Reading mutations in a minibinder against ferrous iron transport protein A

The target is ferrous iron transport protein A from Cyanobacteriota.

Target sequence: MDYTGFQSRTIALFLQRQRLTHRRMLEQCNLSLQSSELIIECPDKLATRAVWLRRVHIAKAAPKLGIASIRFK

Starting binder sequence: NVSFRFPLNSVQKLFAELHRLGARWAKLKKKFKAGEATLSALKRLLREAEKLEEKLEEAKSDDKEMHELVLRFIKYMVRELREMIEEAEQ

Modelled complex:
């Protein structure tokens, strides 16, 4: 597994640990890692707002060994 | 843009170091394919990866699943670097 594969599996684990309603929202977004920062880019302003309002619950489920911060675009 | 940052413990800082090595490895692989990587650069990265692997194996964490993923990645990096060095020495 190369670095891109490691990043992809880290993101998959992040999604797997989310509540179903949060996971469905996040699956509509573009997720990427820049170093240890998870970038969440949602398709529109309403989706961004919905995810941002739930940031504490979403962050609690993150695999913190692999993700040090979450950025909302 | 808005960021939400987590507090990090000493083990999590060790995993952040892994991300830095992974990025360096990706860049070095690209240079290697282009014939631009030196043997000394490969050996230096291997030495750093082996040291980090040892630290990660000794570390204790409360997230076995993520820790196992991290260990698989560093072990793969070490193996691939050794193969690249062998190829370069032929």
């Amino acid at each position: 597994m190369d670095y891109t594969g490691f990043q992809s599996r880290t993101i998959a684990l992040f999604l797997q640990r989310q509540r179903l309603t949060h996971r469905r929202m996040l699956e509509q977004c573009n997720l990427s890692l820049q170093s240890s920062e998870l970038i969440i880019e949602c398709p529109d302003k309403l989706a961004t707002r919905a995810v941002w309002l739930r940031r504490v619950h979403i962050a609690k489920a993150a695999p913190k060994l692999g993700i040090a911060s979450i950025r909302f675009k | 843009n808005v960021s939400f940052r987590f507090p990090l413990n000493s083990v999590q800082k060790l995993f952040a170091e892994l991300h830095r090595l992974g990025a360096r490895w990706a860049k070095l692989k690209k240079k290697f394919k282009a014939g631009e990587a030196t043997l000394s650069a490969l050996k230096r990265l291997l030495r750093e990866a082996e040291k980090l692997e040892e630290k990660l194996e000794e570390a204790k964490s409360d997230d076995k699943e993520m820790h196992e993923l991290v260990l698989r990645f560093i072990k793969y990096m070490v193996r691939e670097l050794r193969e690249m060095i062998e190829e370069a020495e032929q």

All structures and outcomes here are computed predictions about the interface, not measurements.

Is F4M + H19S + K29H in the binder predicted to be a gain-of-affinity combination?

Result: No, predicted affinity is about unchanged. On the binder's strand, Met4 trades target Ala59 for Arg55 and Phe72. In its first helix, Ser19 loses histidine's hydrogen bonds to target Tyr3, Ser35 and Gly66, while position 29 gives up a marginal contact. The starting design remains the current lead.

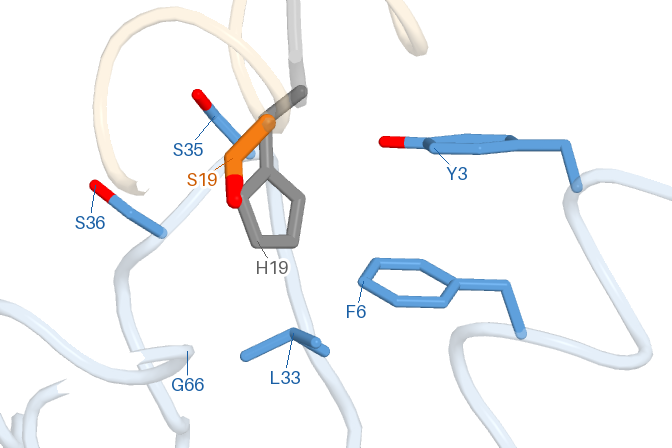
H19S, with the old side chain gray, the new one orange, and target residues including Tyr3, Ser35 and Ser36 blue. These views use one predicted model apiece and draw its polar contacts as dashes; only those that persist from model to model count as bonds in the text.

Is the P7K variant expected to bind less well than the current lead?

Result: No, about as well. Neither proline nor lysine at this binder loop position makes a lasting contact with the target.

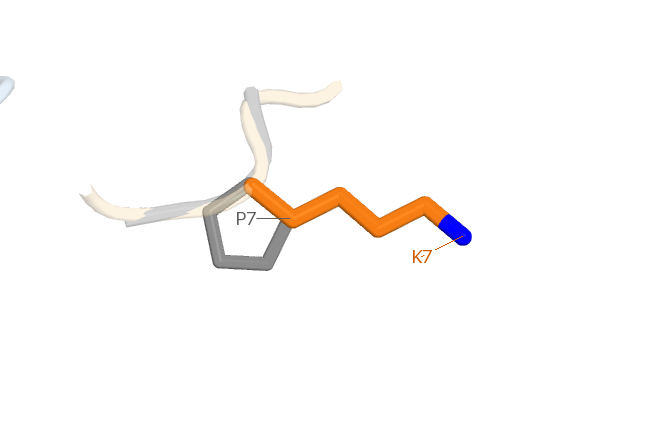
P7K, with no target residue near enough to draw.

Does N1S + F4W + E58A render the binder less effective at binding in the model?

Result: No, about equally effective. Binder Ser1 hydrogen-bonds to target Arg71, and the larger Trp4 reaches beyond target Ala59 to Arg55 and Val56. Binder position 58 stays off the interface. Packing lost elsewhere, at target Leu65 and Gly66, may offset the gains.

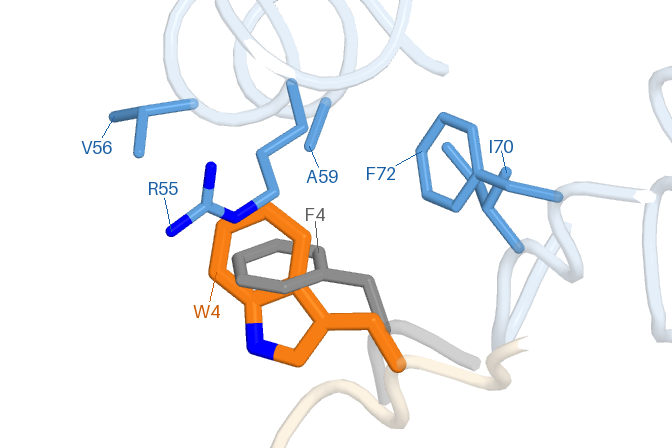
F4W beside target Arg55, Val56 and Ala59.

Is F4Q a predicted gain-of-affinity mutation?

Result: Yes, predicted affinity improves. Binder Gln4 hydrogen-bonds to target Trp52, and its backbone partner switches from target Ile70 to Phe72. Binder Arg5 gains a salt bridge to target Glu37, so the benefit may come from realigning the strand as well as from the new amide. This candidate becomes the current lead.

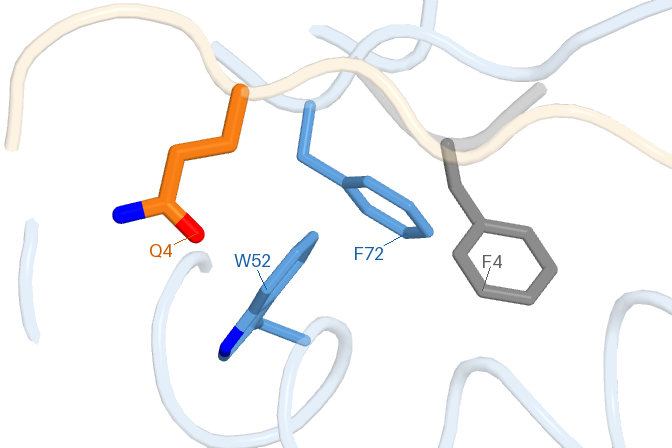
F4Q beside target Trp52 and Phe72, with the old binder overlaid on the new pose.

Is the G22F + A23R variant predicted to bind less well than the current lead?

Result: Yes, far less well. In the binder's first helix, small residues that only graze target Tyr3 give way to Phe22, against target Tyr3 and Phe6, and Arg23, against target Ser35. Binder Leu18 loses its packing and His19 its hydrogen bond to target Tyr3, suggesting that the added bulk disturbs the fit.

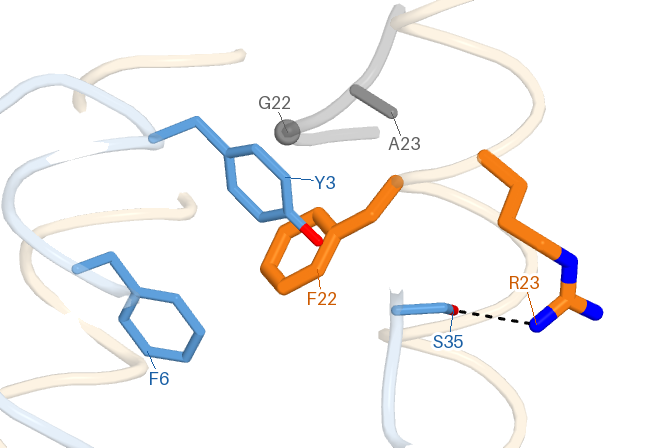
G22F + A23R beside target Tyr3, Phe6 and Ser35.

Does H67L make modelled binding less effective?

Result: No, it is about equally effective. At this site in the binder's third helix, histidine and leucine both rest against target Leu65, and the more hydrophobic side chain brings no clear advantage.

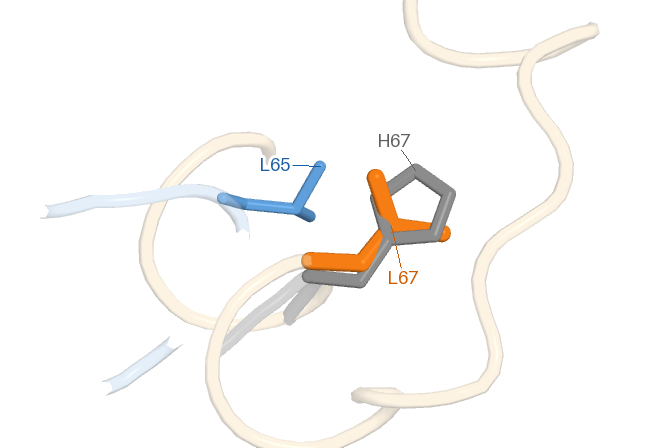
H67L beside target Leu65.

Does P7I + F15V bring a gain in computed affinity?

Result: Yes, it improves. Binder loop position 7 still only brushes the target. In the first helix, binder Val15 keeps phenylalanine's contact with target Leu65 and adds Ser36 and Gly66, perhaps because a smaller side chain lets the helix settle closer. Both mutations are carried forward.

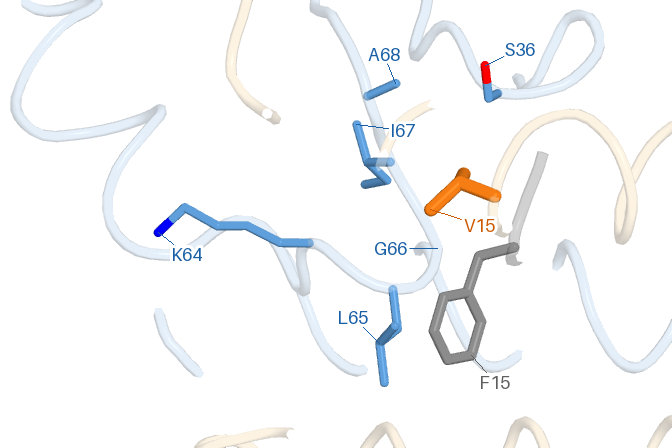
F15V beside target Ser36, Leu65 and Gly66.

Is the S3A variant expected to bind less well than the current lead?

Result: No, about as well. On the binder's strand, Ala3 turns a glancing contact with target Arg71 into packing, while binder Val15 loses target Ser36. The mutation is not kept.

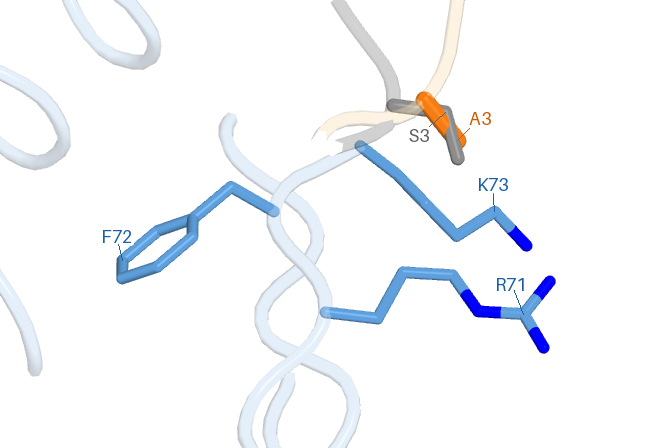
S3A beside target Arg71, Phe72 and Lys73.

Is V15F predicted to render the binder less effective?

Result: Yes, less effective. Restoring phenylalanine at binder position 15 keeps target Leu65 but gives up Ser36 and Gly66. Because binder Ile7 stays in place, this reversal isolates position 15 and shows that valine is favored in this setting.

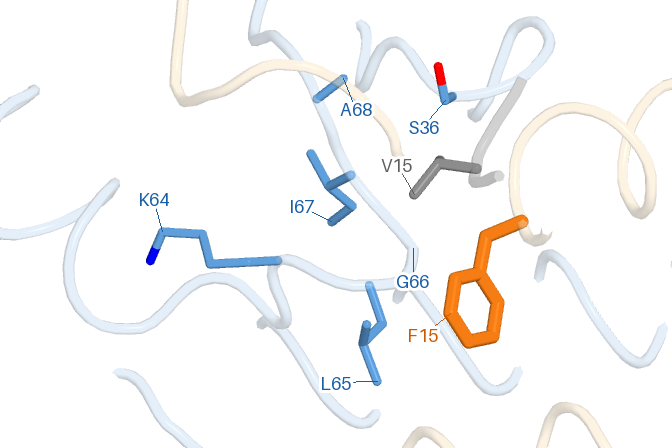
V15F beside target Ser36, Leu65 and Gly66.

Is V2A + A26E + F73I a gain-of-affinity combination in the model?

Result: No, predicted affinity falls sharply. Binder Ala2 loses faint strand contacts, and Glu26 in the first helix brings a negative charge near target Asp2. In the third helix, binder Ile73 lacks phenylalanine's contact with target Tyr3. Repulsion and lost aromatic packing are both plausible causes, and this candidate cannot separate them.

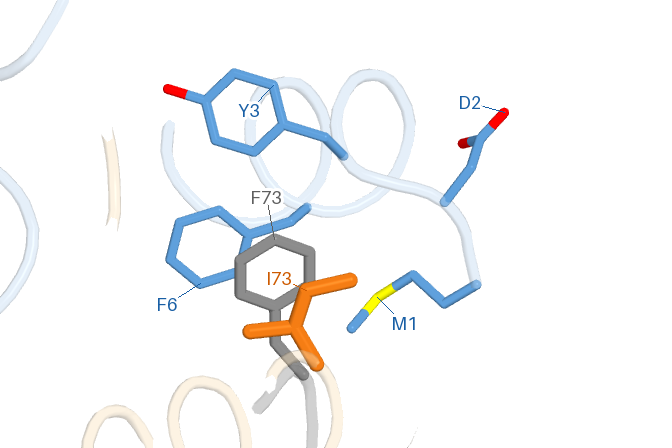
F73I beside target Met1, Asp2, Tyr3 and Phe6.

Is the S3A + V15R + Y76K variant predicted to bind less well than the current lead?

Result: Yes, far less well. Binder Ala3 again meets target Arg71. Binder Arg15 reaches further than valine, hydrogen-bonding to the backbone of target Lys64, while Lys76 in the binder's third helix nearly loses target Met1. Confining arginine's charge or removing tyrosine's ring may cost more than the new contacts repay.

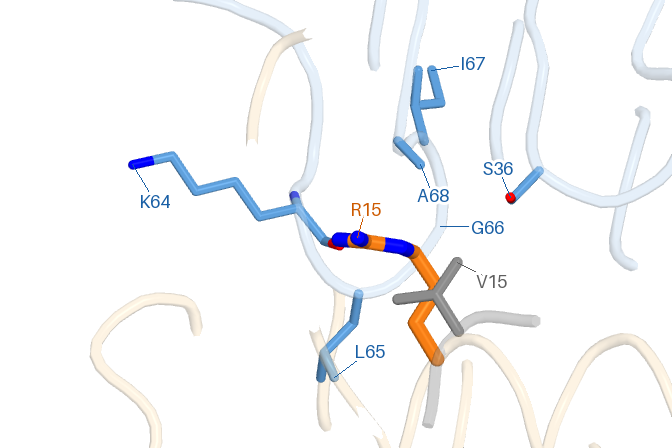
V15R beside target Ser36 and Lys64 through Ala68.

Does N1S make computed binding less effective?

Result: No, it is about equally effective. In this pose, the binder's first residue has no stable hold on the target as either asparagine or serine.

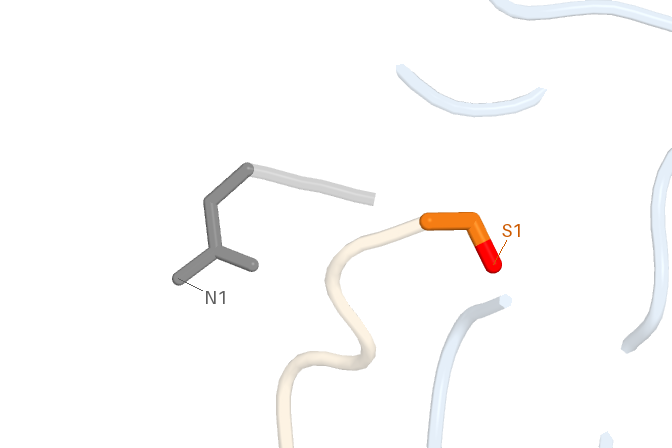
N1S, with the old binder overlaid on the new pose and no target residue near enough to draw.

Is Q4W a predicted gain-of-affinity mutation?

Result: No, predicted affinity is about unchanged. Binder Trp4 leaves target Trp52 to lie on Arg55, Val56 and Ala59, and its backbone pairs with target Ile70 again. Binder Arg5 loses its salt bridge. Broader packing seems to balance the lost polar contacts, and the current lead keeps glutamine.

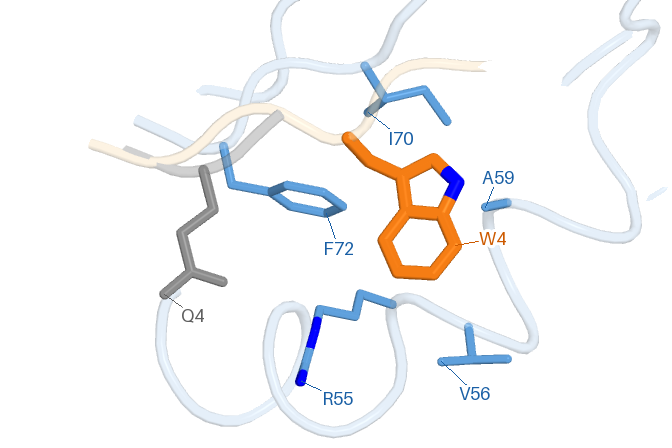
Q4W beside target Arg55, Val56 and Ala59, with the old binder overlaid on the new pose.

Is the F73V variant expected to bind less well than the current lead?

Result: Yes, less well. Binder Val73 still touches target Asp2, Tyr3 and Phe6 but loses Met1. The pose shifts, and binder Gln4 parts from target Trp52. The large ring at position 73 may therefore help hold the whole binder in place.

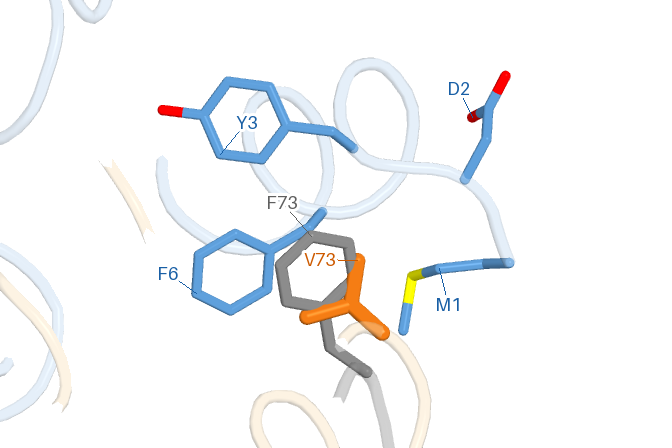
F73V beside target Met1, Asp2, Tyr3 and Phe6.

Is Q4W + V15F + R72E predicted to render the binder less effective?

Result: No, more effective. In the binder's third helix, Glu72 replaces an arginine that sits near the like-charged target Arg9, forming a salt bridge there and touching target Met1. The pose shifts, with binder Trp4 on target Arg55, Val56 and Ala59, and binder Phe15 on target Leu65. Alone, Q4W is neutral and V15F unfavorable, which points toward the charge reversal, but R72E is not tested separately and the mutations may cooperate. All three are carried forward.

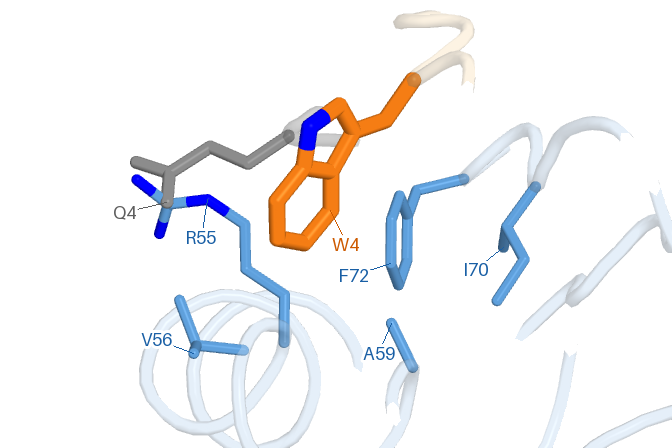
Q4W beside target Arg55, Val56 and Ala59, with the old binder overlaid on the new pose.

Does H19V + M66L bring a gain in modelled affinity?

Result: No, it drops steeply. Binder Val19 loses histidine's hydrogen bond to the backbone of target Leu65, along with packing on Thr10 and Gly66. In the third helix, binder Leu66 no longer reaches target Phe6. Since an earlier candidate tolerates serine at position 19, losing histidine may not be the whole explanation.

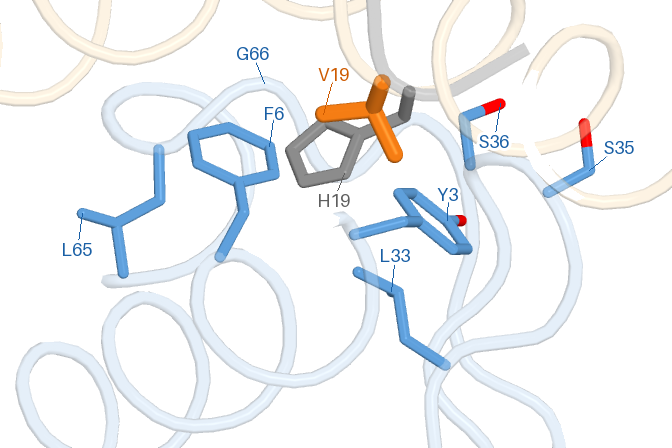
H19V beside target Phe6, Leu33, Ser36 and Leu65.

Is the A16L + F73Y variant predicted to bind less well than the current lead?

Result: Yes, far less well. In the first helix, binder Leu16 loses alanine's contact with target Gly66, while binder Tyr73 touches the same residues as phenylalanine. Leucine may be too large, or the added hydroxyl poorly accommodated, but the contacts do not settle the cause.

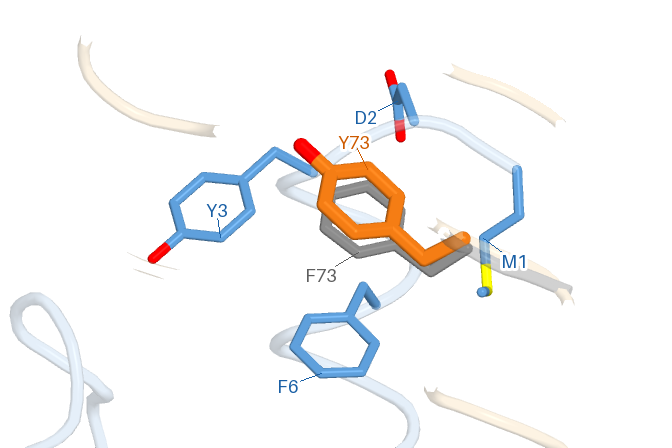
F73Y beside target Met1, Asp2, Tyr3 and Phe6.

The best design overall is the candidate produced by Q4W + V15F + R72E, and it is predicted to bind far better than the start. With position 15 back to phenylalanine, its net mutations are F4W + P7I + R72E.

Final binder sequence: NVSWRFILNSVQKLFAELHRLGARWAKLKKKFKAGEATLSALKRLLREAEKLEEKLEEAKSDDKEMHELVLEFIKYMVRELREMIEEAEQ

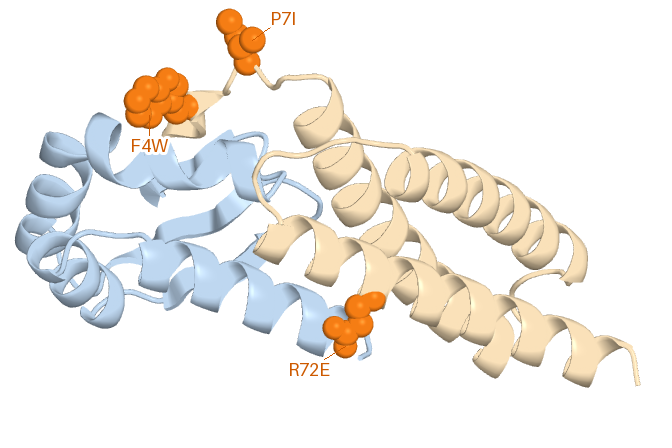
The final complex, with the target pale blue, the binder pale orange, and side chains that differ from the start as orange spheres.

What, then, does this target want? The predictions favor a binder strand whose backbone pairs with target Ala68, Ile70 and Phe72, with binder Phe6 packed alongside. Binder position 4 can offer either tryptophan to the target helix around Val56 or glutamine to target Trp52.

They also favor a largely hydrophobic helical face around target Phe6, built from binder Leu18, His19, Met66, Leu69, Val70 and Phe73. Phenylalanine is preferred at 73, where every candidate with a replacement fares worse, though only valine is tested alone. Binder position 15 suits a hydrophobic side chain against target Leu65: valine wins the direct comparison, yet the best design carries phenylalanine. Acidic binder residues complement the target's positive charges, with Glu72 facing Arg9, Asp63 and Glu65 facing Arg17, and Asp62 facing Lys64.

On the less certain evidence of combined mutations, the predictions disfavor bulk at binder positions 16, 22 and 23, positive charge at 15 and 76, an acid near target Asp2, and replacing binder His19 and Met66 together with branched aliphatic residues.